A lone tryptophan lay among the hydrophobic residues of an otherwise heavily charged site on the target, a RimJ/RimL family protein N-acetyltransferase from Nonomuraea. All structures and effects described here came from computation, without experimental testing.

Target: MSTRRLELRPAGLSDLGVLVQHWNDPQVRRYLFDDREVSPKLAETLLRDSEADFARHGYGLWKVVKDDVLIGVCGLRRRGEERVEILYSLDPGHWGAGLAAEAAEAVLGAGRRARLTEVLIETDDGNLASHRLADRLGAVFEGAADGRRRYTLTL

Starting nanobody, numbered sequentially along the chain: QVQLVESGGGLVQAGGSLRLSCAASGFTSRIGLMGWYRQAPGKEREFVAAILTVIGETYYADSVKGRFTISRDNAKNTVYLQMNSLKPEDTAVYYCAVNPELFRRLRPSNLYWGQGTQVTVSS

Predicted structure:
Amino acid sequence: MSTRRLELRPAGLSDLGVLVQHWNDPQVRRYLFDDREVSPKLAETLLRDSEADFARHGYGLWKVVKDDVLIGVCGLRRRGEERVEILYSLDPGHWGAGLAAEAAEAVLGAGRRARLTEVLIETDDGNLASHRLADRLGAVFEGAADGRRRYTLTL
Amino acid sequence: QVQLVESGGGLVQAGGSLRLSCAASGFTSRIGLMGWYRQAPGKEREFVAAILTVIGETYYADSVKGRFTISRDNAKNTVYLQMNSLKPEDTAVYYCAVNPELFRRLRPSNLYWGQGTQVTVSS
């Protein structure tokens, strides 16, 4: 998928090394993984799950590429038995330029083509940038618990 | 339908051991994290231990490190909590919990819960 500034391609096992580094960036890991270290085994599991999701559903984790550089990930993943969650992370050097919203809009388009009717956004109370992103995307606040906020996006 | 079935609770004297089991069924997606919370009377549920079922990585609350061991049997979608050197402070209802996602730790609002099993440690 292409946007004004970005290319989004399915993330795969060839991206393992770069994604281990990206996901272990302290600012990325803090919100996406609750500050849990991301082992190569965990990262490989996430990528294999994404490959299966693409084959089964037509959605998964996309690497976000700007100027031929992988700058992050944006994607859709099953959350529990009934929900699908949108996930996104960019390298900190690319924050504040609307790139997360641009990537998320493309990913939501793929969700609509896969016939999803809604997606979940969940973010920590302290992640104000992610709260603003949820608002920009038109997500509806669903509730808060355990230091996290949930939003629902209707597709 | 999603089901979590705990077993192995009971009454034990301080210094003793118990082994809890939790079998999961009815999930259509692969189970990510399985683990245990506990709730003593008048207190909030607290995290005890968890395991990433696919890769075997384990996590423990500081209060149980060295005394409790979590393990798995993926063929049965079952996790075990071996509780050794039990103290009266370990008295609680122990709840099995499942988080199907791999991106986040176990937090109460994100979990599927079992019905709980009582553990009572007498002095």

The binder's CDR3 placed F103 among target L32, F33, L46, L61 and L87, while CDR2 met the helix carrying target L42. Each step mutated the template, the best binder up to that point.

The first step, I to R at position 55, was predicted to weaken binding and was dropped. The isoleucine had rested against target K41 and L42, and the mutant could not be placed reliably. Arginine probably traded that packing for an unfavorable charge beside the lysine.

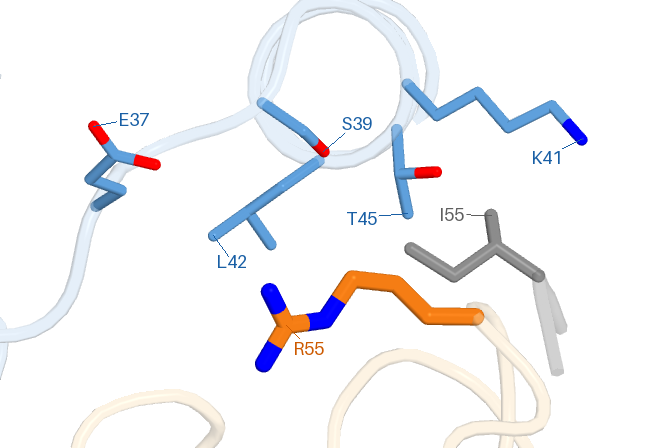
Position 55 is shown with the old I in gray, the new R in orange, and target residues including K41 and L42 in blue. In every panel, a dashed line is a polar contact in that particular model; the text counts only contacts that most of the models share.

With R to Y at position 107, predicted affinity was higher, and this became the template. Arginine had formed salt bridges with target D34 and D124 but sat near target R148. Tyrosine packed against target E122 and R148 and hydrogen-bonded to D124, possibly relieving repulsion.

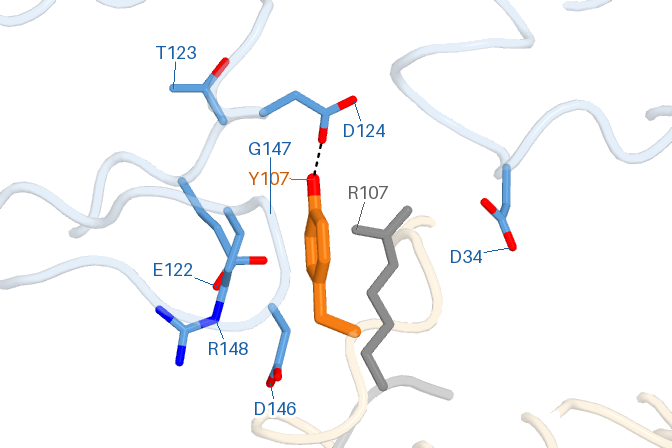
R to Y at position 107 is shown with target D34, E122, D124 and R148.

Mutating I to S at position 31 lowered predicted affinity sharply, so the template stood. This CDR1 isoleucine had no steady target contact, yet the mutant lacked a dependable pose. The contacts offered no explanation, although the residue may support the loop's shape.

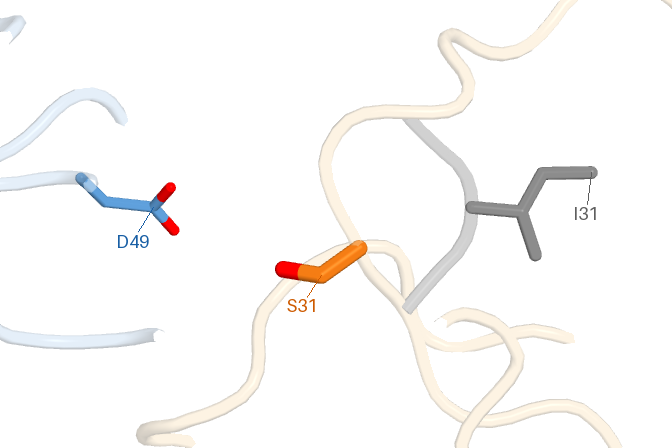
I to S at position 31 is overlaid on the template pose near target D49.

The next step combined Y to W at position 59, F to A at position 103 and S to A at position 109, and was rejected as a much weaker predicted binder. No reliable pose emerged. Removing the phenyl ring from the hydrophobic pocket was a plausible cause, but Y59 had also touched target R36, and S109 had hydrogen-bonded to target D146 and R148.

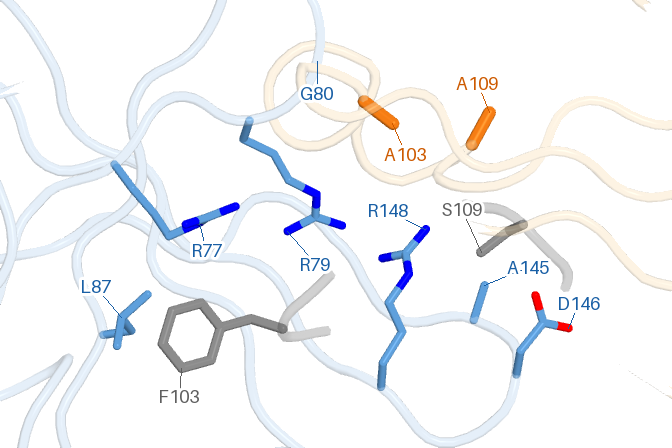
The alanine mutations at positions 103 and 109 are overlaid on the template pose with target R77, L87 and D146.

Together, L to V at position 52, R to N at position 104 and Y to S at position 107 left predicted affinity about the same and were not adopted. The smaller V52 and S107 only grazed the target. Position 104 exchanged salt bridges with target E85 and E122 for a hydrogen bond to target R77, and losing its repulsion with target R79 may have compensated.

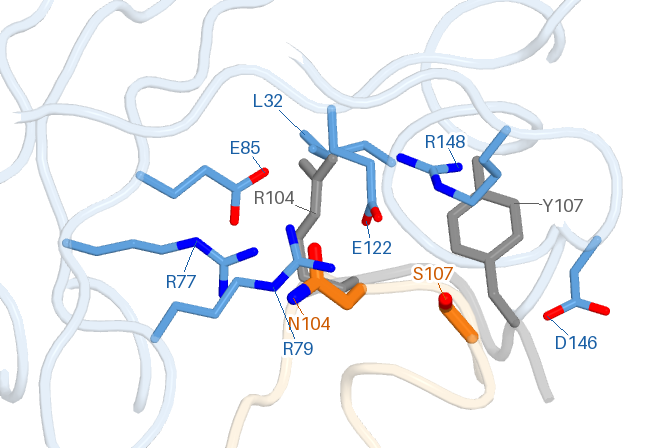
R to N at position 104 and Y to S at position 107 appear with target R77, E85, E122 and R148.

N to Y at position 110 was expected to give a weaker binder, and the template was unchanged. Asparagine had hydrogen-bonded to target E122, R148 and R150. The bulkier ring may have disturbed this network, though its placement was uncertain.

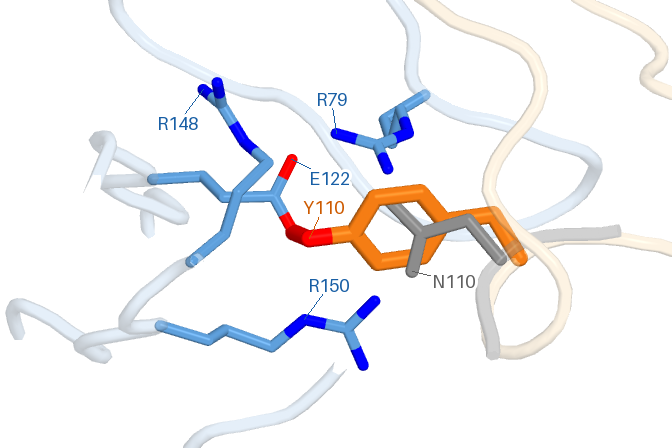
N to Y at position 110 is shown with target E122, R148 and R150.

Predicted affinity was far lower after Y to D at position 107, which was discarded. Tyrosine's contacts with target E122, D124 and R148 gave way to an unresolved pose. A carboxylate probably suited this largely acidic patch poorly.

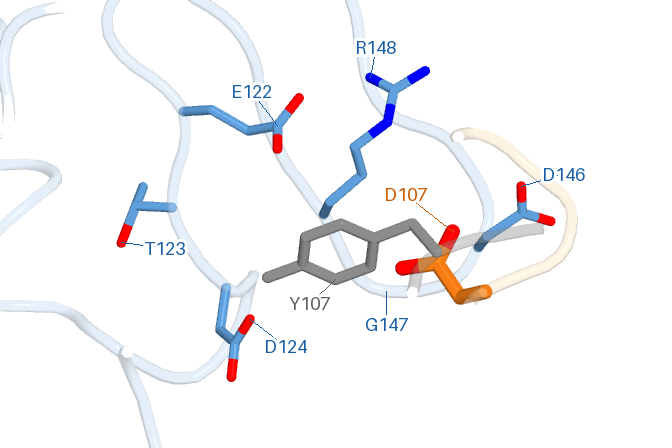
Y to D at position 107 is overlaid on the template pose with target E122, D124 and D146.

Pairing L to F at position 106 with N to Y at position 110 was predicted to strengthen binding, and both were kept. Where leucine had only brushed target D34 and R36, F106 packed against both and made a backbone hydrogen bond to D34. Y110 retained the hydrogen bond to target E122 and lay against target R79, R148 and R150. Because Y110 alone had been unfavorable, F106 appeared to make the difference, perhaps by steadying the loop.

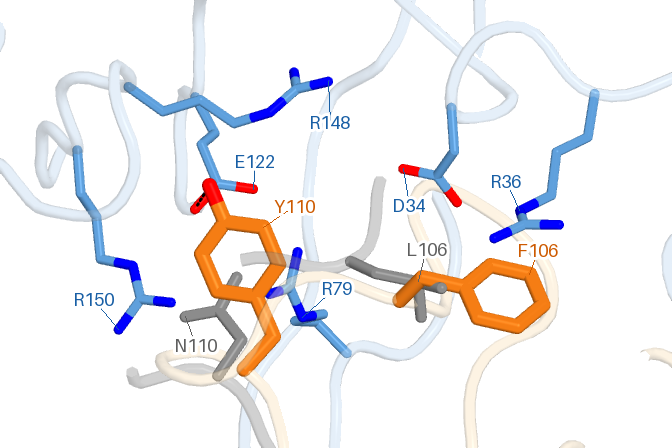
L to F at position 106 and N to Y at position 110 appear with target D34, R36, E122 and R150.

F to N at position 103 greatly weakened predicted binding and was rejected. The ring had contacted target L32, F33, L46, R77 and L87, and the mutant had no trustworthy pose. A small polar amide presumably could not fill this pocket.

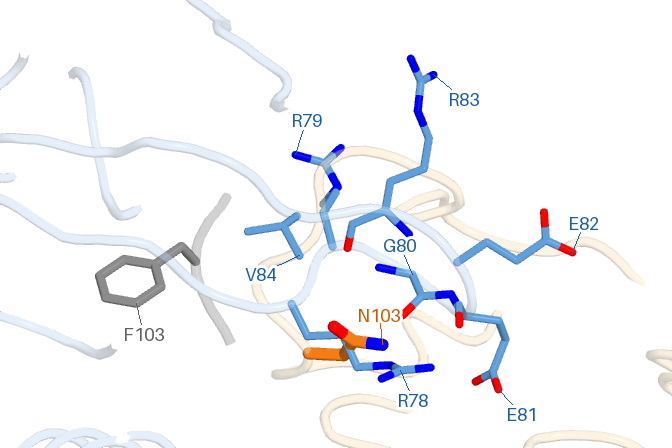
F to N at position 103 is overlaid on the template pose with target R78 through V84.

A step combining I to S at position 31, E to T at position 101 and S to E at position 109 gave much lower predicted affinity and was set aside. E101 had formed a salt bridge with target R77, and S109 had hydrogen-bonded to target D146; the new contacts were uncertain. S31, already damaging alone, may have been sufficient.

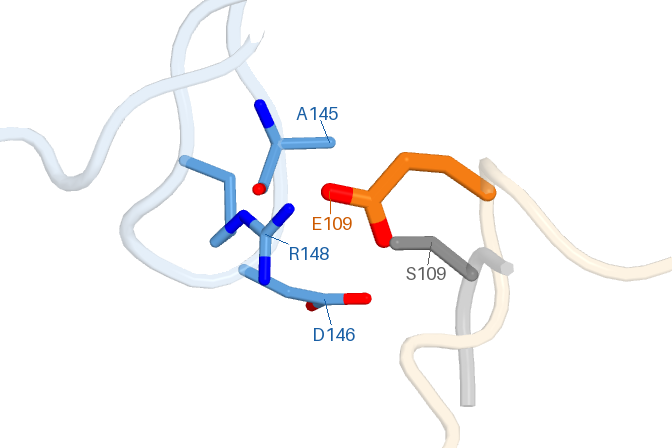
S to E at position 109 is shown with target D146 and R148.

E to T at position 101, Y to R at position 107 and L to M at position 111 jointly raised predicted affinity, giving a new template. T101 lost the salt bridge but stayed against target R79. The restored R107 paired with target D34 despite nearby target R148, and position 111 made no steady contact before or after. No single mutation could be credited.

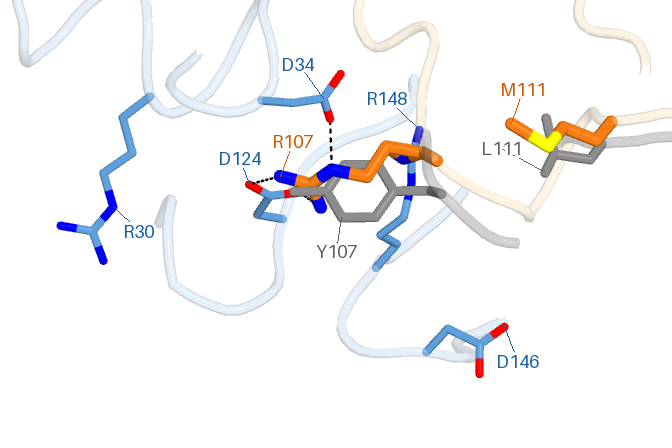
Y to R at position 107 and L to M at position 111 appear with target D34, D146 and R148.

With L to R at position 52, the design was expected to be a far weaker binder and was not retained. Leucine had lightly touched target L42. The mutant could not be positioned with confidence, suggesting that a long, charged side chain fitted badly here.

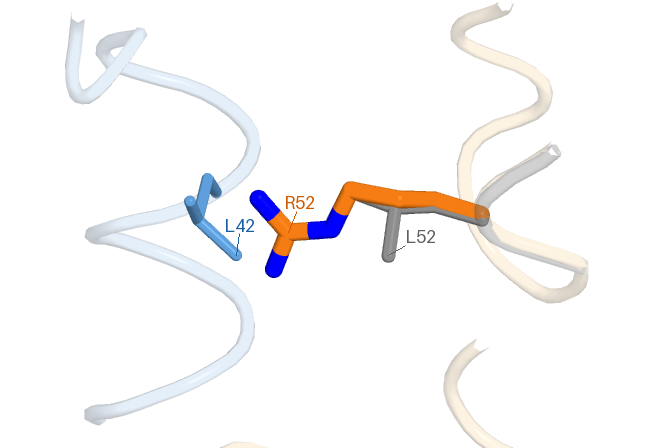
L to R at position 52 is overlaid on the template pose beside target L42.

L to I at position 52 was predicted to strengthen binding and entered the template. The glancing contact with target L42 became steady packing, and binder F103 regained contact with target W23. Isoleucine's branching probably fitted better, with more reach than the valine tried earlier.

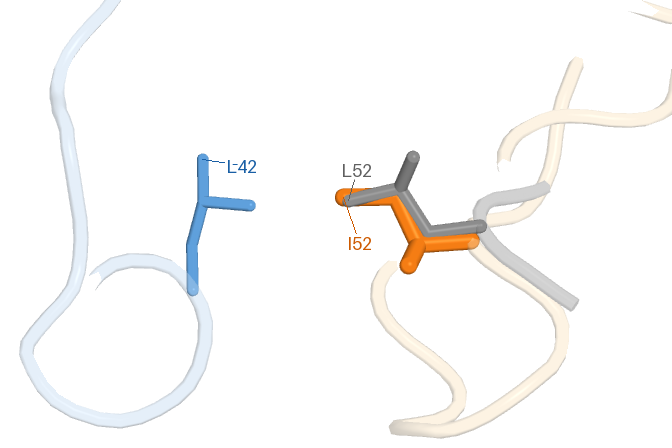
L to I at position 52 is shown beside target L42.

After T to Y at position 101, F to Y at position 106 and Y to H at position 112, predicted affinity was much lower, and the template stood. Y101 gained contacts with target R77, R79 and G80, and Y106 preserved those of phenylalanine. However, H112 lost tyrosine's hold on target G80 and E81, and CDR1 also lost contacts with E81, which may have outweighed the gains.

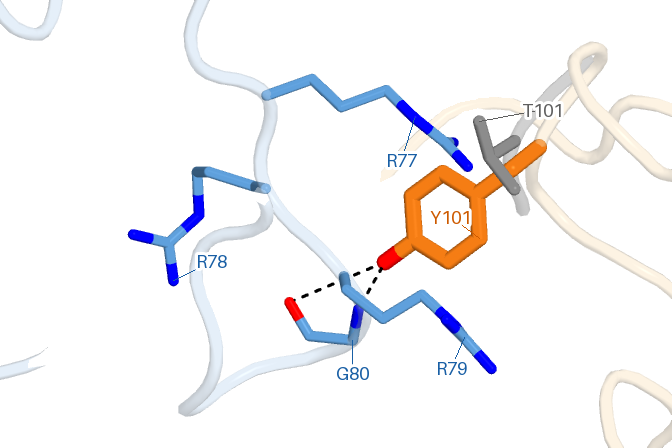
T to Y at position 101 is shown with target R77, R79 and G80.

Combining T to N at position 101, R to A at position 105 and S to E at position 109 gave higher predicted affinity, and all were kept. Threonine had only skimmed the target, whereas N101 hydrogen-bonded to target E85 and the R78 backbone. A105 preserved a backbone hydrogen bond to target D34. E109 lost one to target D146 and sat near like charges, so the gain may have come despite it.

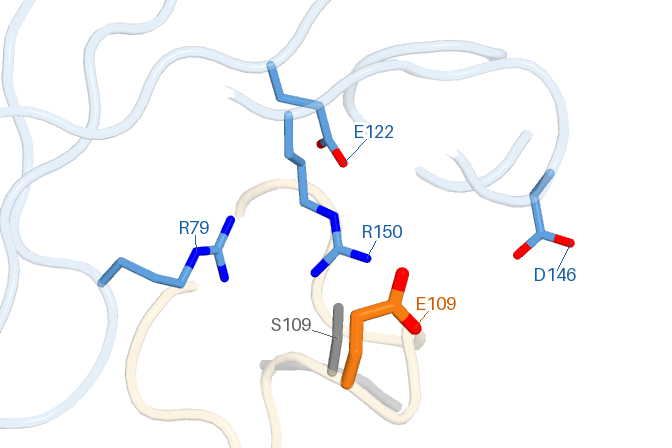
S to E at position 109 is shown with target R79, E122, D146 and R150.

This design was the best overall, with a confidently modelled interface and far higher predicted affinity than the start: QVQLVESGGGLVQAGGSLRLSCAASGFTSRIGLMGWYRQAPGKEREFVAAIITVIGETYYADSVKGRFTISRDNAKNTVYLQMNSLKPEDTAVYYCAVNPNLFRAFRPEYMYWGQGTQVTVSS

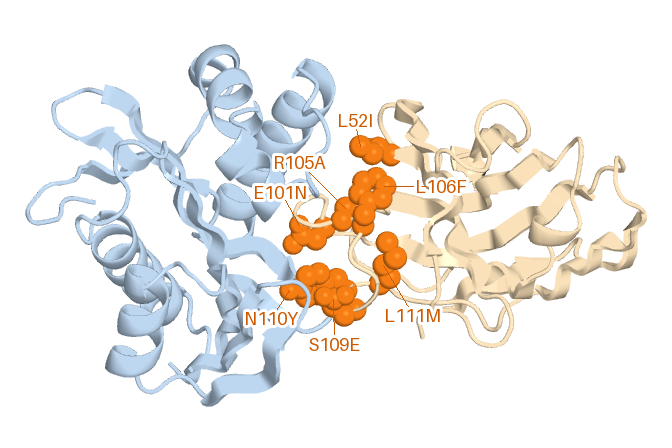
The final complex shows the target in pale blue, the binder in pale orange, and side chains differing from the start as orange spheres.

Overall, the predictions favored a binder with phenylalanine at 103 in the hydrophobic pocket, isoleucines at 52 and 55 against target L42, and F106 accompanying Y110. They also favored retaining I31 and, on evidence from combined mutations only, Y112 beside target E81 and a small neutral polar residue at 101. Position 107 accommodated tyrosine or arginine, depending on context. The changes to avoid were arginine at 52 or 55, aspartate at 107, serine at 31 and small side chains at 103.